# Side-chain swaps in an antibody against a DUF4258 protein

The target, a DUF4258 domain-containing protein from candidate-phyla bacteria: MSISEREIISLAKERRIKWSSHAVRRMLERGISREEVLSCLLGDEIIERYPDDLPSPSCLVLGYHKDKPLHVVCAIGQGKLWIITVYRPSPERWSDDFRRRRG

The starting antibody Fv: VH: EVKLQESGGGLVQPGGSMKLSCVASGFTLDSVYLSWVRQSPEKGLEWVAEIKAEFKSYATHYAESVKGKFIISRDDSKSRLYLQMNSLRAEDTGIYYCVLHELGPDQTSYWGQGTSVTVSS VL: DIQLTQSPAFMAASPGEKVTITCSVSSSISTYSLHWYQQKSETSPKPWIYGASNLTSGVPVRFSGSGSGTSYSLTISSMEAEDAATYYCQQRNQIPRTFGGGTKLEIK

Here is the predicted structure of the unmutated complex.
Amino acid sequence: MSISEREIISLAKERRIKWSSHAVRRMLERGISREEVLSCLLGDEIIERYPDDLPSPSCLVLGYHKDKPLHVVCAIGQGKLWIITVYRPSPERWSDDFRRRRG
Amino acid sequence: EVKLQESGGGLVQPGGSMKLSCVASGFTLDSVYLSWVRQSPEKGLEWVAEIKAEFKSYATHYAESVKGKFIISRDDSKSRLYLQMNSLRAEDTGIYYCVLHELGPDQTSYWGQGTSVTVSS
Amino acid sequence: DIQLTQSPAFMAASPGEKVTITCSVSSSISTYSLHWYQQKSETSPKPWIYGASNLTSGVPVRFSGSGSGTSYSLTISSMEAEDAATYYCQQRNQIPRTFGGGTKLEIK
Repeated sequence: MSISEREIISLAKERRIKWSSHAVRRMLERGISREEVLSCLLGDEIIERYPDDLPSPSCLVLGYHKDKPLHVVCAIGQGKLWIITVYRPSPERWSDDFRRRRG
Repeated sequence: EVKLQESGGGLVQPGGSMKLSCVASGFTLDSVYLSWVRQSPEKGLEWVAEIKAEFKSYATHYAESVKGKFIISRDDSKSRLYLQMNSLRAEDTGIYYCVLHELGPDQTSYWGQGTSVTVSS
Repeated sequence: DIQLTQSPAFMAASPGEKVTITCSVSSSISTYSLHWYQQKSETSPKPWIYGASNLTSGVPVRFSGSGSGTSYSLTISSMEAEDAATYYCQQRNQIPRTFGGGTKLEIK
């Protein structure tokens, strides 16, 4: 089944989130709190899908906390939202609206 | 720095068994897919097996040519990937690579240097 | 299963020549699932281009990738001696993952 923005929001509201050890380490290194990630997920937009099998196993979400953009890689499995990694998108790699890759 | 190192290859007789191991360093494995890819002059690069991450319940997948003979497994606490190879045949001969696949926008993979497996009398 | 057909299987190019290698895919796939690898003699394959068009870190800018659906290509704008290698495409759109047969590129 394809991941939807509605499913992501629903699982985030219910706090049915699994934080991978990789994601927690990246968040610590990058100064990103769980509160920031939750804020992003609650108003999210899927901007990329990474099909490894159909349906897509993971996606890239754009969201905001206090008007600051955040990119979250996540997937749905076992009735939970899995946070795979998180980073602050840079203008060197992403368009001004953080939705499209720069070449 | 991410590094992958395979071990356990060598010479084995047809019908024999062998277990390959791969140790990863510089990366926490819990959200990555891991695979084995082999290479021979006759077939080039051939995907052999893949094991998914915890969010996919560690699901395993195999190339048809090795299904029922090979068993992929992982131990994330030890940062290791394994390939148990049974009922080996000459066509299983090749260099076996351990491969780590990141999920996300960079879709980066990491490859070990390979371990040689020769199935011969 | 998705089959990948690379063309040509072998080619040689002089320094400065433009090189184009193609990868034909038996059914349409997402561009995010098409990857290229460079392999030199006695070494493992190295990720080179991911998601059809994105250069892996450290890959010279003379390399580019393009394509969609069933047709993909890798281009070297100006051949250098160090570009001599075998290039493989791979799809990861579905299981089983499959590779092309490779393109061996030599310097003249």

Residues are numbered sequentially along each chain. The heavy chain meets the target around Ser20, Ser21 and His22 and on a hydrophobic strand surface formed by Ala75, Trp82 and Ile84. Both chains approach the target loop running from Tyr50 to Asp53.

All structures and binding effects here are computed, and only experiments could confirm them. Each mutant is compared with the parent, the best design so far.

## Heavy-chain Ser31Val and light-chain Ser33Gly

Q: Heavy-chain Ser31 hydrogen-bonds to target Ser20, and light-chain Ser33 to the backbone of target Pro51. What happens with valine and glycine in their places?

A: The mutant is predicted to bind better and becomes the parent. Val31 nestles against target Ser20, His22 and Ile84, while Gly33 only grazes Pro51. Light-chain Tyr32 replaces its neighbour Ser30 against that proline. Both hydrogen bonds appear expendable, but neither swap can be credited separately.

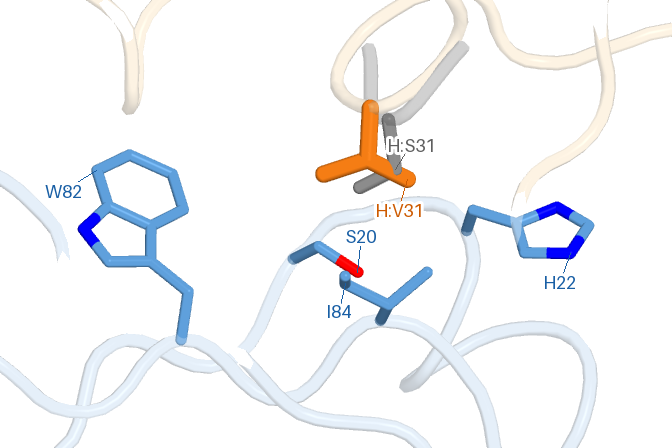
Heavy-chain Ser31Val, with the old side chain gray, the new one orange, and target Ser20, His22, Trp82 and Ile84 blue. Each close-up shows one of several predicted models, with close polar atoms joined by dashes; a bond that most other predictions lack is treated as absent in the text.

## Heavy-chain Val31Ser and light-chain Asn54Lys

Q: Heavy-chain Val31 touches target Ser20, His22 and Ile84, and light-chain Asn54 rests on target Arg101. How do serine and lysine compare?

A: The mutant ranks lower. Ser31 keeps only Ile84. Lys54 hydrogen-bonds to the backbone of target Gly103 but brings a positive charge beside Arg101. Heavy-chain Tyr33 and Lys56 also lose target Asp53, so the cause is unclear.

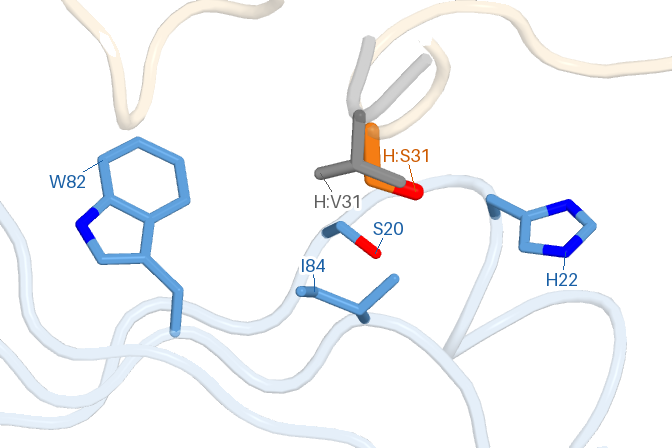
Heavy-chain Val31Ser beside target Ser20, His22, Trp82 and Ile84.

## Heavy-chain Phe27Asn

Q: Heavy-chain Phe27 leans on target His22. What does a small polar asparagine do here?

A: Predicted binding hardly changes, and the parent stays. Asn27 only brushes target His22, Arg25 and Arg26, suggesting that the ring contributes little.

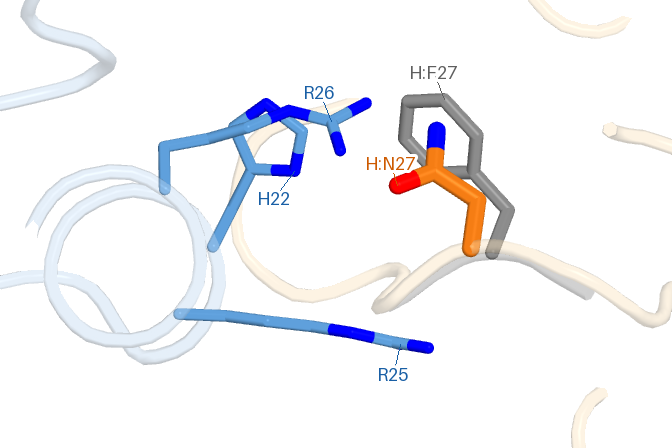
Heavy-chain Phe27Asn near target His22, Arg25 and Arg26.

## Heavy-chain Leu103Lys and Gly104Arg

Q: In CDR-H3, Leu103 contacts target Ile84, and Gly104 skims target Tyr50 and Val73. What follows when both become long and positive?

A: The swaps are predicted to destabilize the complex. Lys103 still meets Ile84 and Arg104 lies against Tyr50, but heavy-chain Val31 loses target Ser20. Charge and bulk probably suit this largely hydrophobic surface poorly.

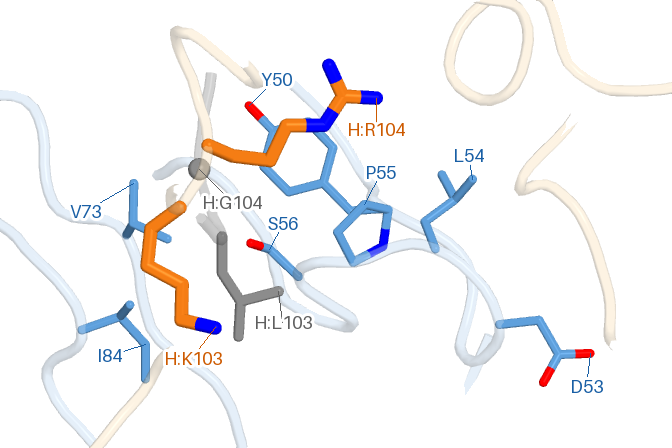
Heavy-chain Leu103Lys and Gly104Arg with target residues including Tyr50, Val73 and Ile84.

## Light-chain Tyr32Gly

Q: Light-chain Tyr32 hydrogen-bonds to target Glu48 and lies across Glu48, Tyr50 and Pro51. What if its side chain is removed?

A: The mutant ranks about level with the parent, which is retained. Gly32 makes no lasting target contact, and heavy-chain Lys56 leaves target Asp53. Despite its reach, the tyrosine seems to offer little net benefit.

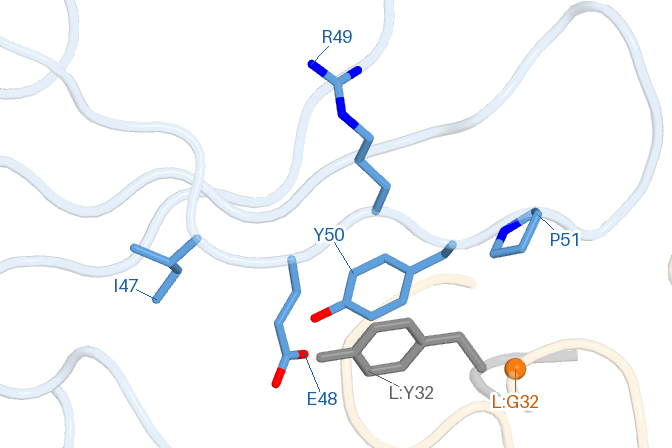
Light-chain Tyr32Gly beside target Glu48, Tyr50 and Pro51.

## Light-chain Tyr32Leu

Q: How does leucine fare in place of the same tyrosine, against target Glu48, Tyr50 and Pro51?

A: This swap is predicted to boost binding, and the mutant becomes the parent. Leu32 touches the same residues without the hydrogen bond. It may fit the Tyr50 and Pro51 rings more comfortably than tyrosine while supplying hydrophobic contact that glycine cannot.

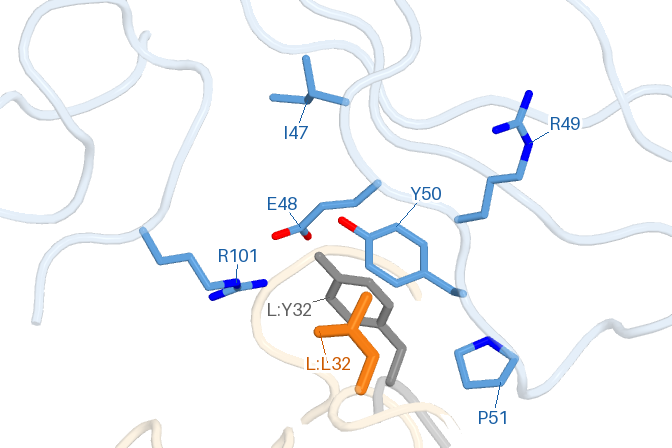
Light-chain Tyr32Leu beside target Glu48, Tyr50 and Pro51.

## Heavy-chain Asp30Lys and Asp106Ser

Q: Heavy-chain Asp30 sits against target Ser20 and Ser21 and hydrogen-bonds to the backbone of Ser21 and His22. Heavy-chain Asp106 forms a salt bridge with target Arg93. What comes of replacing both acids?

A: By the model, the mutant is less likely to bind. Lys30 only grazes Ser21, and Ser106 loses steady contact. A carboxylate can accept hydrogen bonds from backbone amides at the start of a helix, which lysine cannot, though the lost salt bridge may matter too.

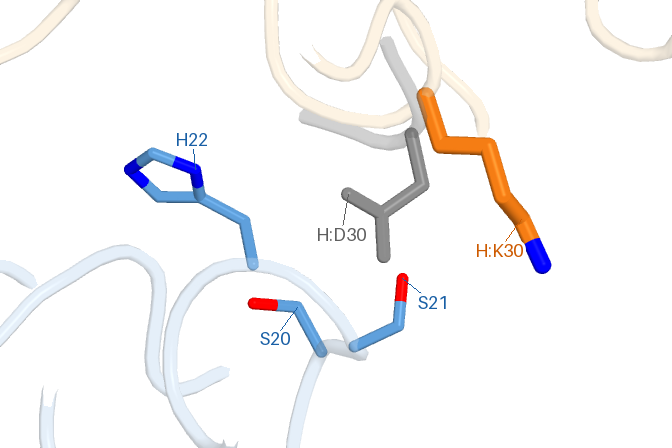
Heavy-chain Asp30Lys at target Ser20, Ser21 and His22.

## Light-chain Leu32Ile

Q: Light-chain Leu32 touches target Glu48, Tyr50 and Pro51. How does its isomer compare?

A: Isoleucine is predicted to bind worse. It keeps only Tyr50, probably because branching nearer the backbone changes its reach. Shape seems to count as well as hydrophobicity.

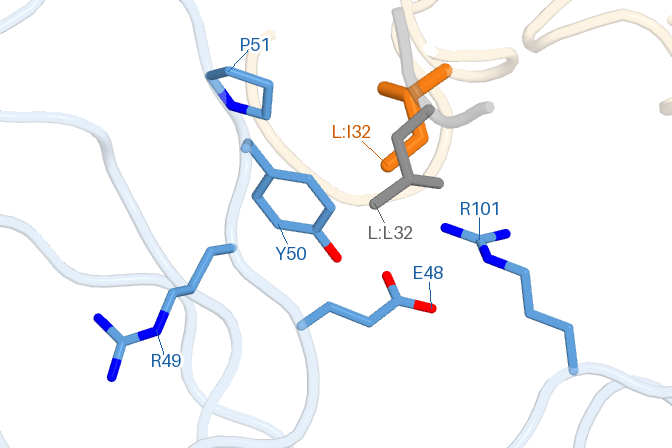
Light-chain Leu32Ile beside target Glu48, Tyr50 and Pro51.

## Heavy-chain Gly104Trp

Q: Heavy-chain Gly104 makes only glancing contact with target Tyr50 and Val73. What does tryptophan do in that space?

A: It is predicted to diminish binding. Trp104 reaches target Tyr50 and Pro51, and heavy-chain Asp106 gains a salt bridge with target Arg101. However, heavy-chain Phe27 and Val31 and light-chain Leu32 all lose contacts. As with arginine here, bulk may nudge the antibody out of position.

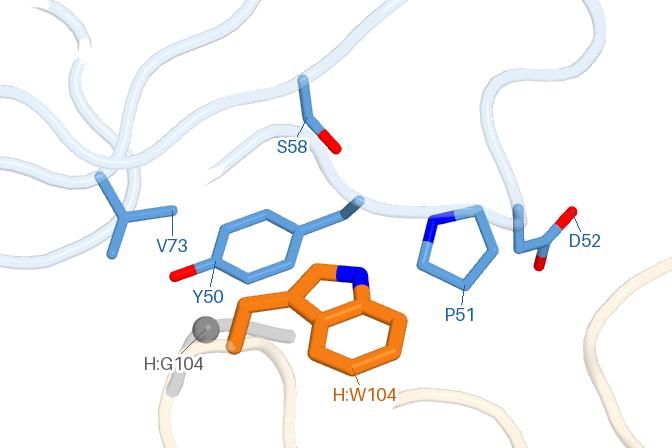
Heavy-chain Gly104Trp among target Tyr50, Pro51 and Val73.

## Heavy-chain Asp30Glu and light-chain Asn93Arg

Q: Heavy-chain Asp30 bonds to the backbone of target Ser21 and His22, while light-chain Asn93 brushes target Pro51 and Leu54. What happens when both are lengthened?

A: The mutant ranks below the parent. Arg93 of the light chain touches Pro51 and hydrogen-bonds to the backbone of target Asp52. Glu30 bonds to Ser21 but no longer to His22, and heavy-chain Thr28 loses both residues. Aspartate's shorter reach may suit this helix, although the swaps are not separated.

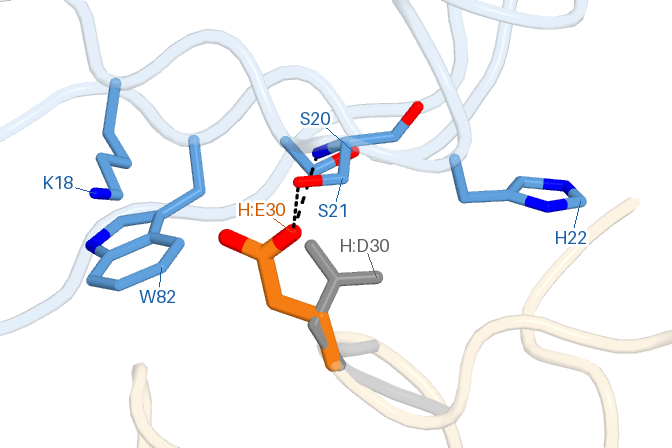
Heavy-chain Asp30Glu at target Ser20, Ser21 and His22.

## Heavy-chain Phe27Leu and Val31Ile

Q: Heavy-chain Phe27 rests on target His22, and Val31 on target Ser20, His22 and Ile84. How do two conservative hydrophobic swaps fare?

A: Together they are predicted to destabilize the complex. Leu27 makes no stable contact, Ile31 loses Ser20, and heavy-chain Thr28 leaves target Ser21 and His22. Since asparagine is tolerated at position 27, crowding by Ile31 is a plausible but unproven cause.

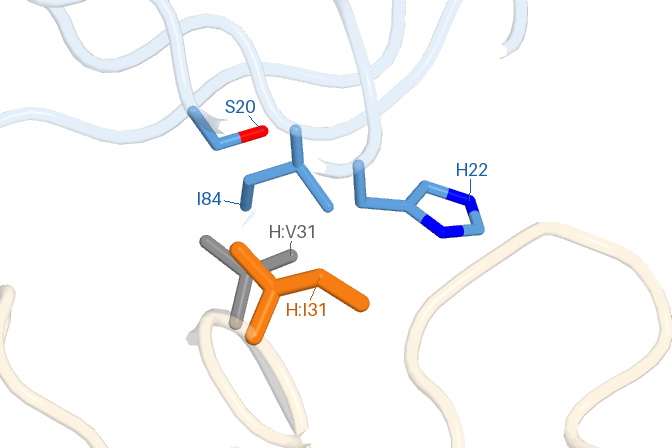
Heavy-chain Val31Ile beside target Ser20, His22 and Ile84.

## Heavy-chain Tyr33Phe and Lys56Arg

Q: Heavy-chain Tyr33 touches and hydrogen-bonds to target Asp53. Heavy-chain Lys56 also touches Asp53 and bonds to the backbone of target Ser56. What do phenylalanine and arginine change?

A: The pair is predicted to stabilize the complex, making this mutant the parent. Phe33 stays against Asp53 without the hydrogen bond. Arg56 forms a salt bridge with Asp53 and bonds to the backbone of target Ser56 and Ile76, while heavy-chain Lys52 gains a bond to the backbone of target Leu54. Arginine's broad guanidinium group can serve several partners at once, a likely advantage, though Phe33 may also contribute.

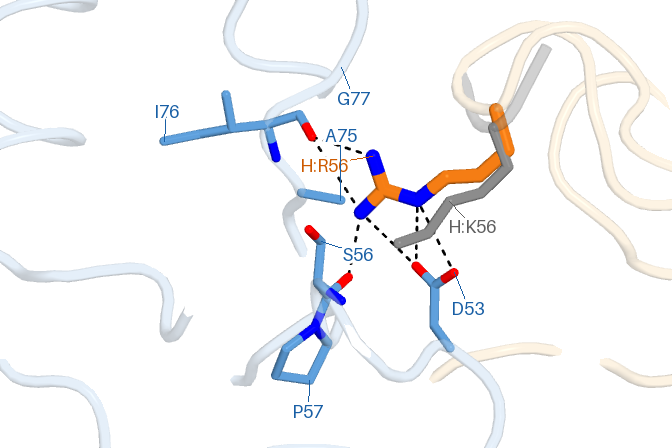
Heavy-chain Lys56Arg with target Asp53, Ser56 and Ile76.

## Light-chain Gly33Ala and Arg92Asn

Q: Light-chain Gly33 skims target Pro51, and light-chain Arg92 forms a salt bridge with target Asp52. What is the effect of alanine and asparagine?

A: The mutant is predicted to bind worse. Both new residues only graze Pro51, and light-chain Leu32 loses it. The missing salt bridge is a likely cause, but alanine's added methyl group could also interfere.

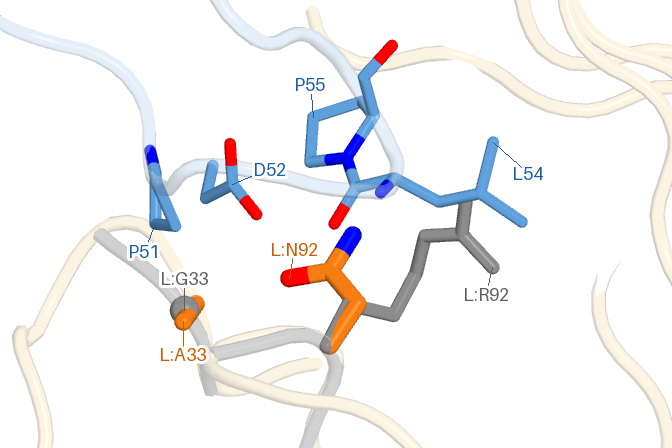
Light-chain Gly33Ala and Arg92Asn near target Pro51 and Asp52.

## Heavy-chain Val31Ser

Q: Heavy-chain Val31 still contacts target Ser20, His22 and Ile84. What does reverting it to serine do on its own?

A: Predicted binding is essentially unchanged, and the parent keeps valine. Ser31 touches those residues only faintly, while heavy-chain Asp30 gains a hydrogen bond to target Ser21. This hints that light-chain Ser33Gly and Asn54Lys mattered in the earlier pairs, although the parent has since changed.

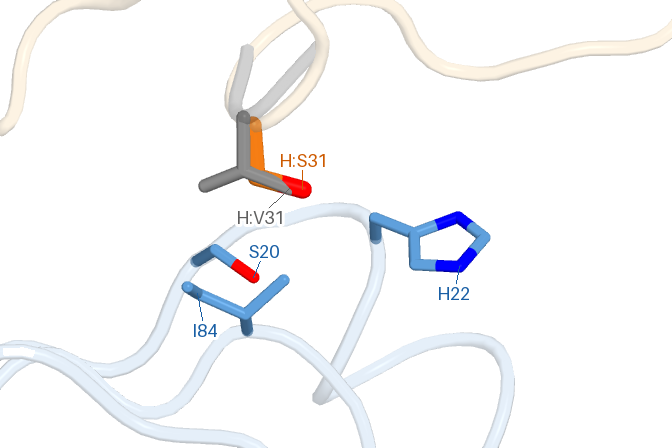
Heavy-chain Val31Ser beside target Ser20, His22 and Ile84.

## Heavy-chain Arg56Ile

Q: Heavy-chain Arg56 pairs with target Asp53 and bonds to the backbone of target Ser56 and Ile76. How does isoleucine compare?

A: The model makes this mutant less likely to bind. Ile56 touches only target Pro55. With neither charge nor side-chain hydrogen-bond donors, it apparently cannot satisfy this polar site.

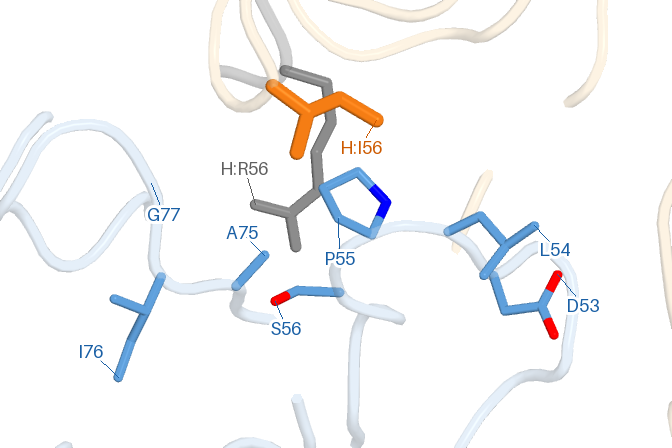
Heavy-chain Arg56Ile near target Asp53, Pro55, Ser56 and Ile76.

## Heavy-chain Phe55Leu and Arg56His

Q: Heavy-chain Phe55 covers target Ala75, Trp82 and Ile84, while Arg56 links target Asp53, Ser56 and Ile76. What happens with leucine and histidine?

A: The mutant ranks lower. Leu55 keeps the same partners, but His56 retains only Ser56, and heavy-chain Lys52 also loses its salt bridge with Asp53. Shorter, mostly neutral histidine probably cannot replace arginine, though the smaller Leu55 may share the cost.

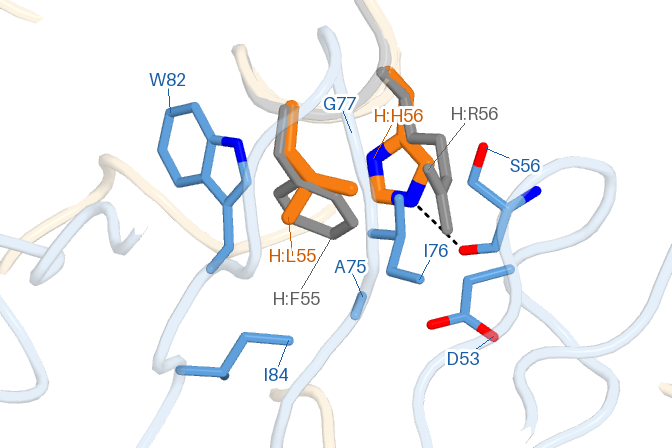
Heavy-chain Phe55Leu and Arg56His with target Asp53, Ser56, Ala75, Trp82 and Ile84.

## The final design

The best design carries heavy-chain Ser31Val, Tyr33Phe and Lys56Arg with light-chain Tyr32Leu and Ser33Gly. It ranks far above the start, and its interface is predicted with confidence.

Its sequence: VH: EVKLQESGGGLVQPGGSMKLSCVASGFTLDVVFLSWVRQSPEKGLEWVAEIKAEFRSYATHYAESVKGKFIISRDDSKSRLYLQMNSLRAEDTGIYYCVLHELGPDQTSYWGQGTSVTVSS VL: DIQLTQSPAFMAASPGEKVTITCSVSSSISTLGLHWYQQKSETSPKPWIYGASNLTSGVPVRFSGSGSGTSYSLTISSMEAEDAATYYCQQRNQIPRTFGGGTKLEIK

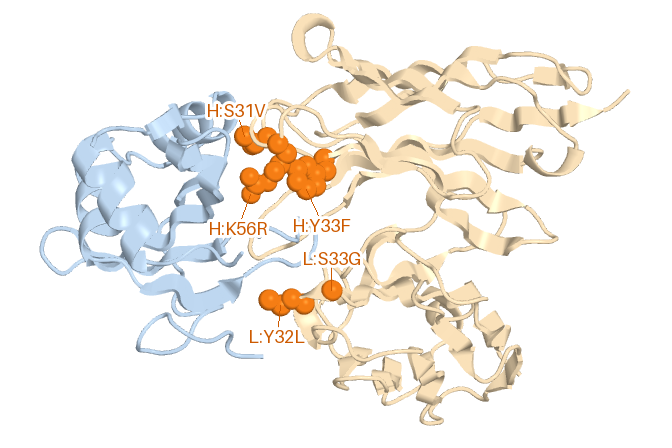
The final complex, with the target pale blue, the antibody pale orange and the changed side chains as orange spheres.

## What this target wants

The predictions favor positive charge at the target's acidic loop: heavy-chain Lys52 and Arg56 for Asp53, and light-chain Arg92 for Asp52. Arginine at heavy-chain 56 also reaches backbone groups of target Ser56 and Ile76. Against target Tyr50 and Pro51, they favor leucine at light-chain 32, with glycine beside it.

The best design also keeps heavy-chain Phe55 and Leu103 on the hydrophobic surface around target Ile84, Asp30 at the Ser21–His22 helix, and Asp106 opposite target Arg93. These positions are varied only in pairs, so their individual worth is less certain. Heavy-chain 27 tolerates asparagine and 31 tolerates serine.

The predictions argue against bulk at heavy-chain 104, isoleucine at light-chain 32 or heavy-chain 56, and new contacts that come at the expense of those already in place.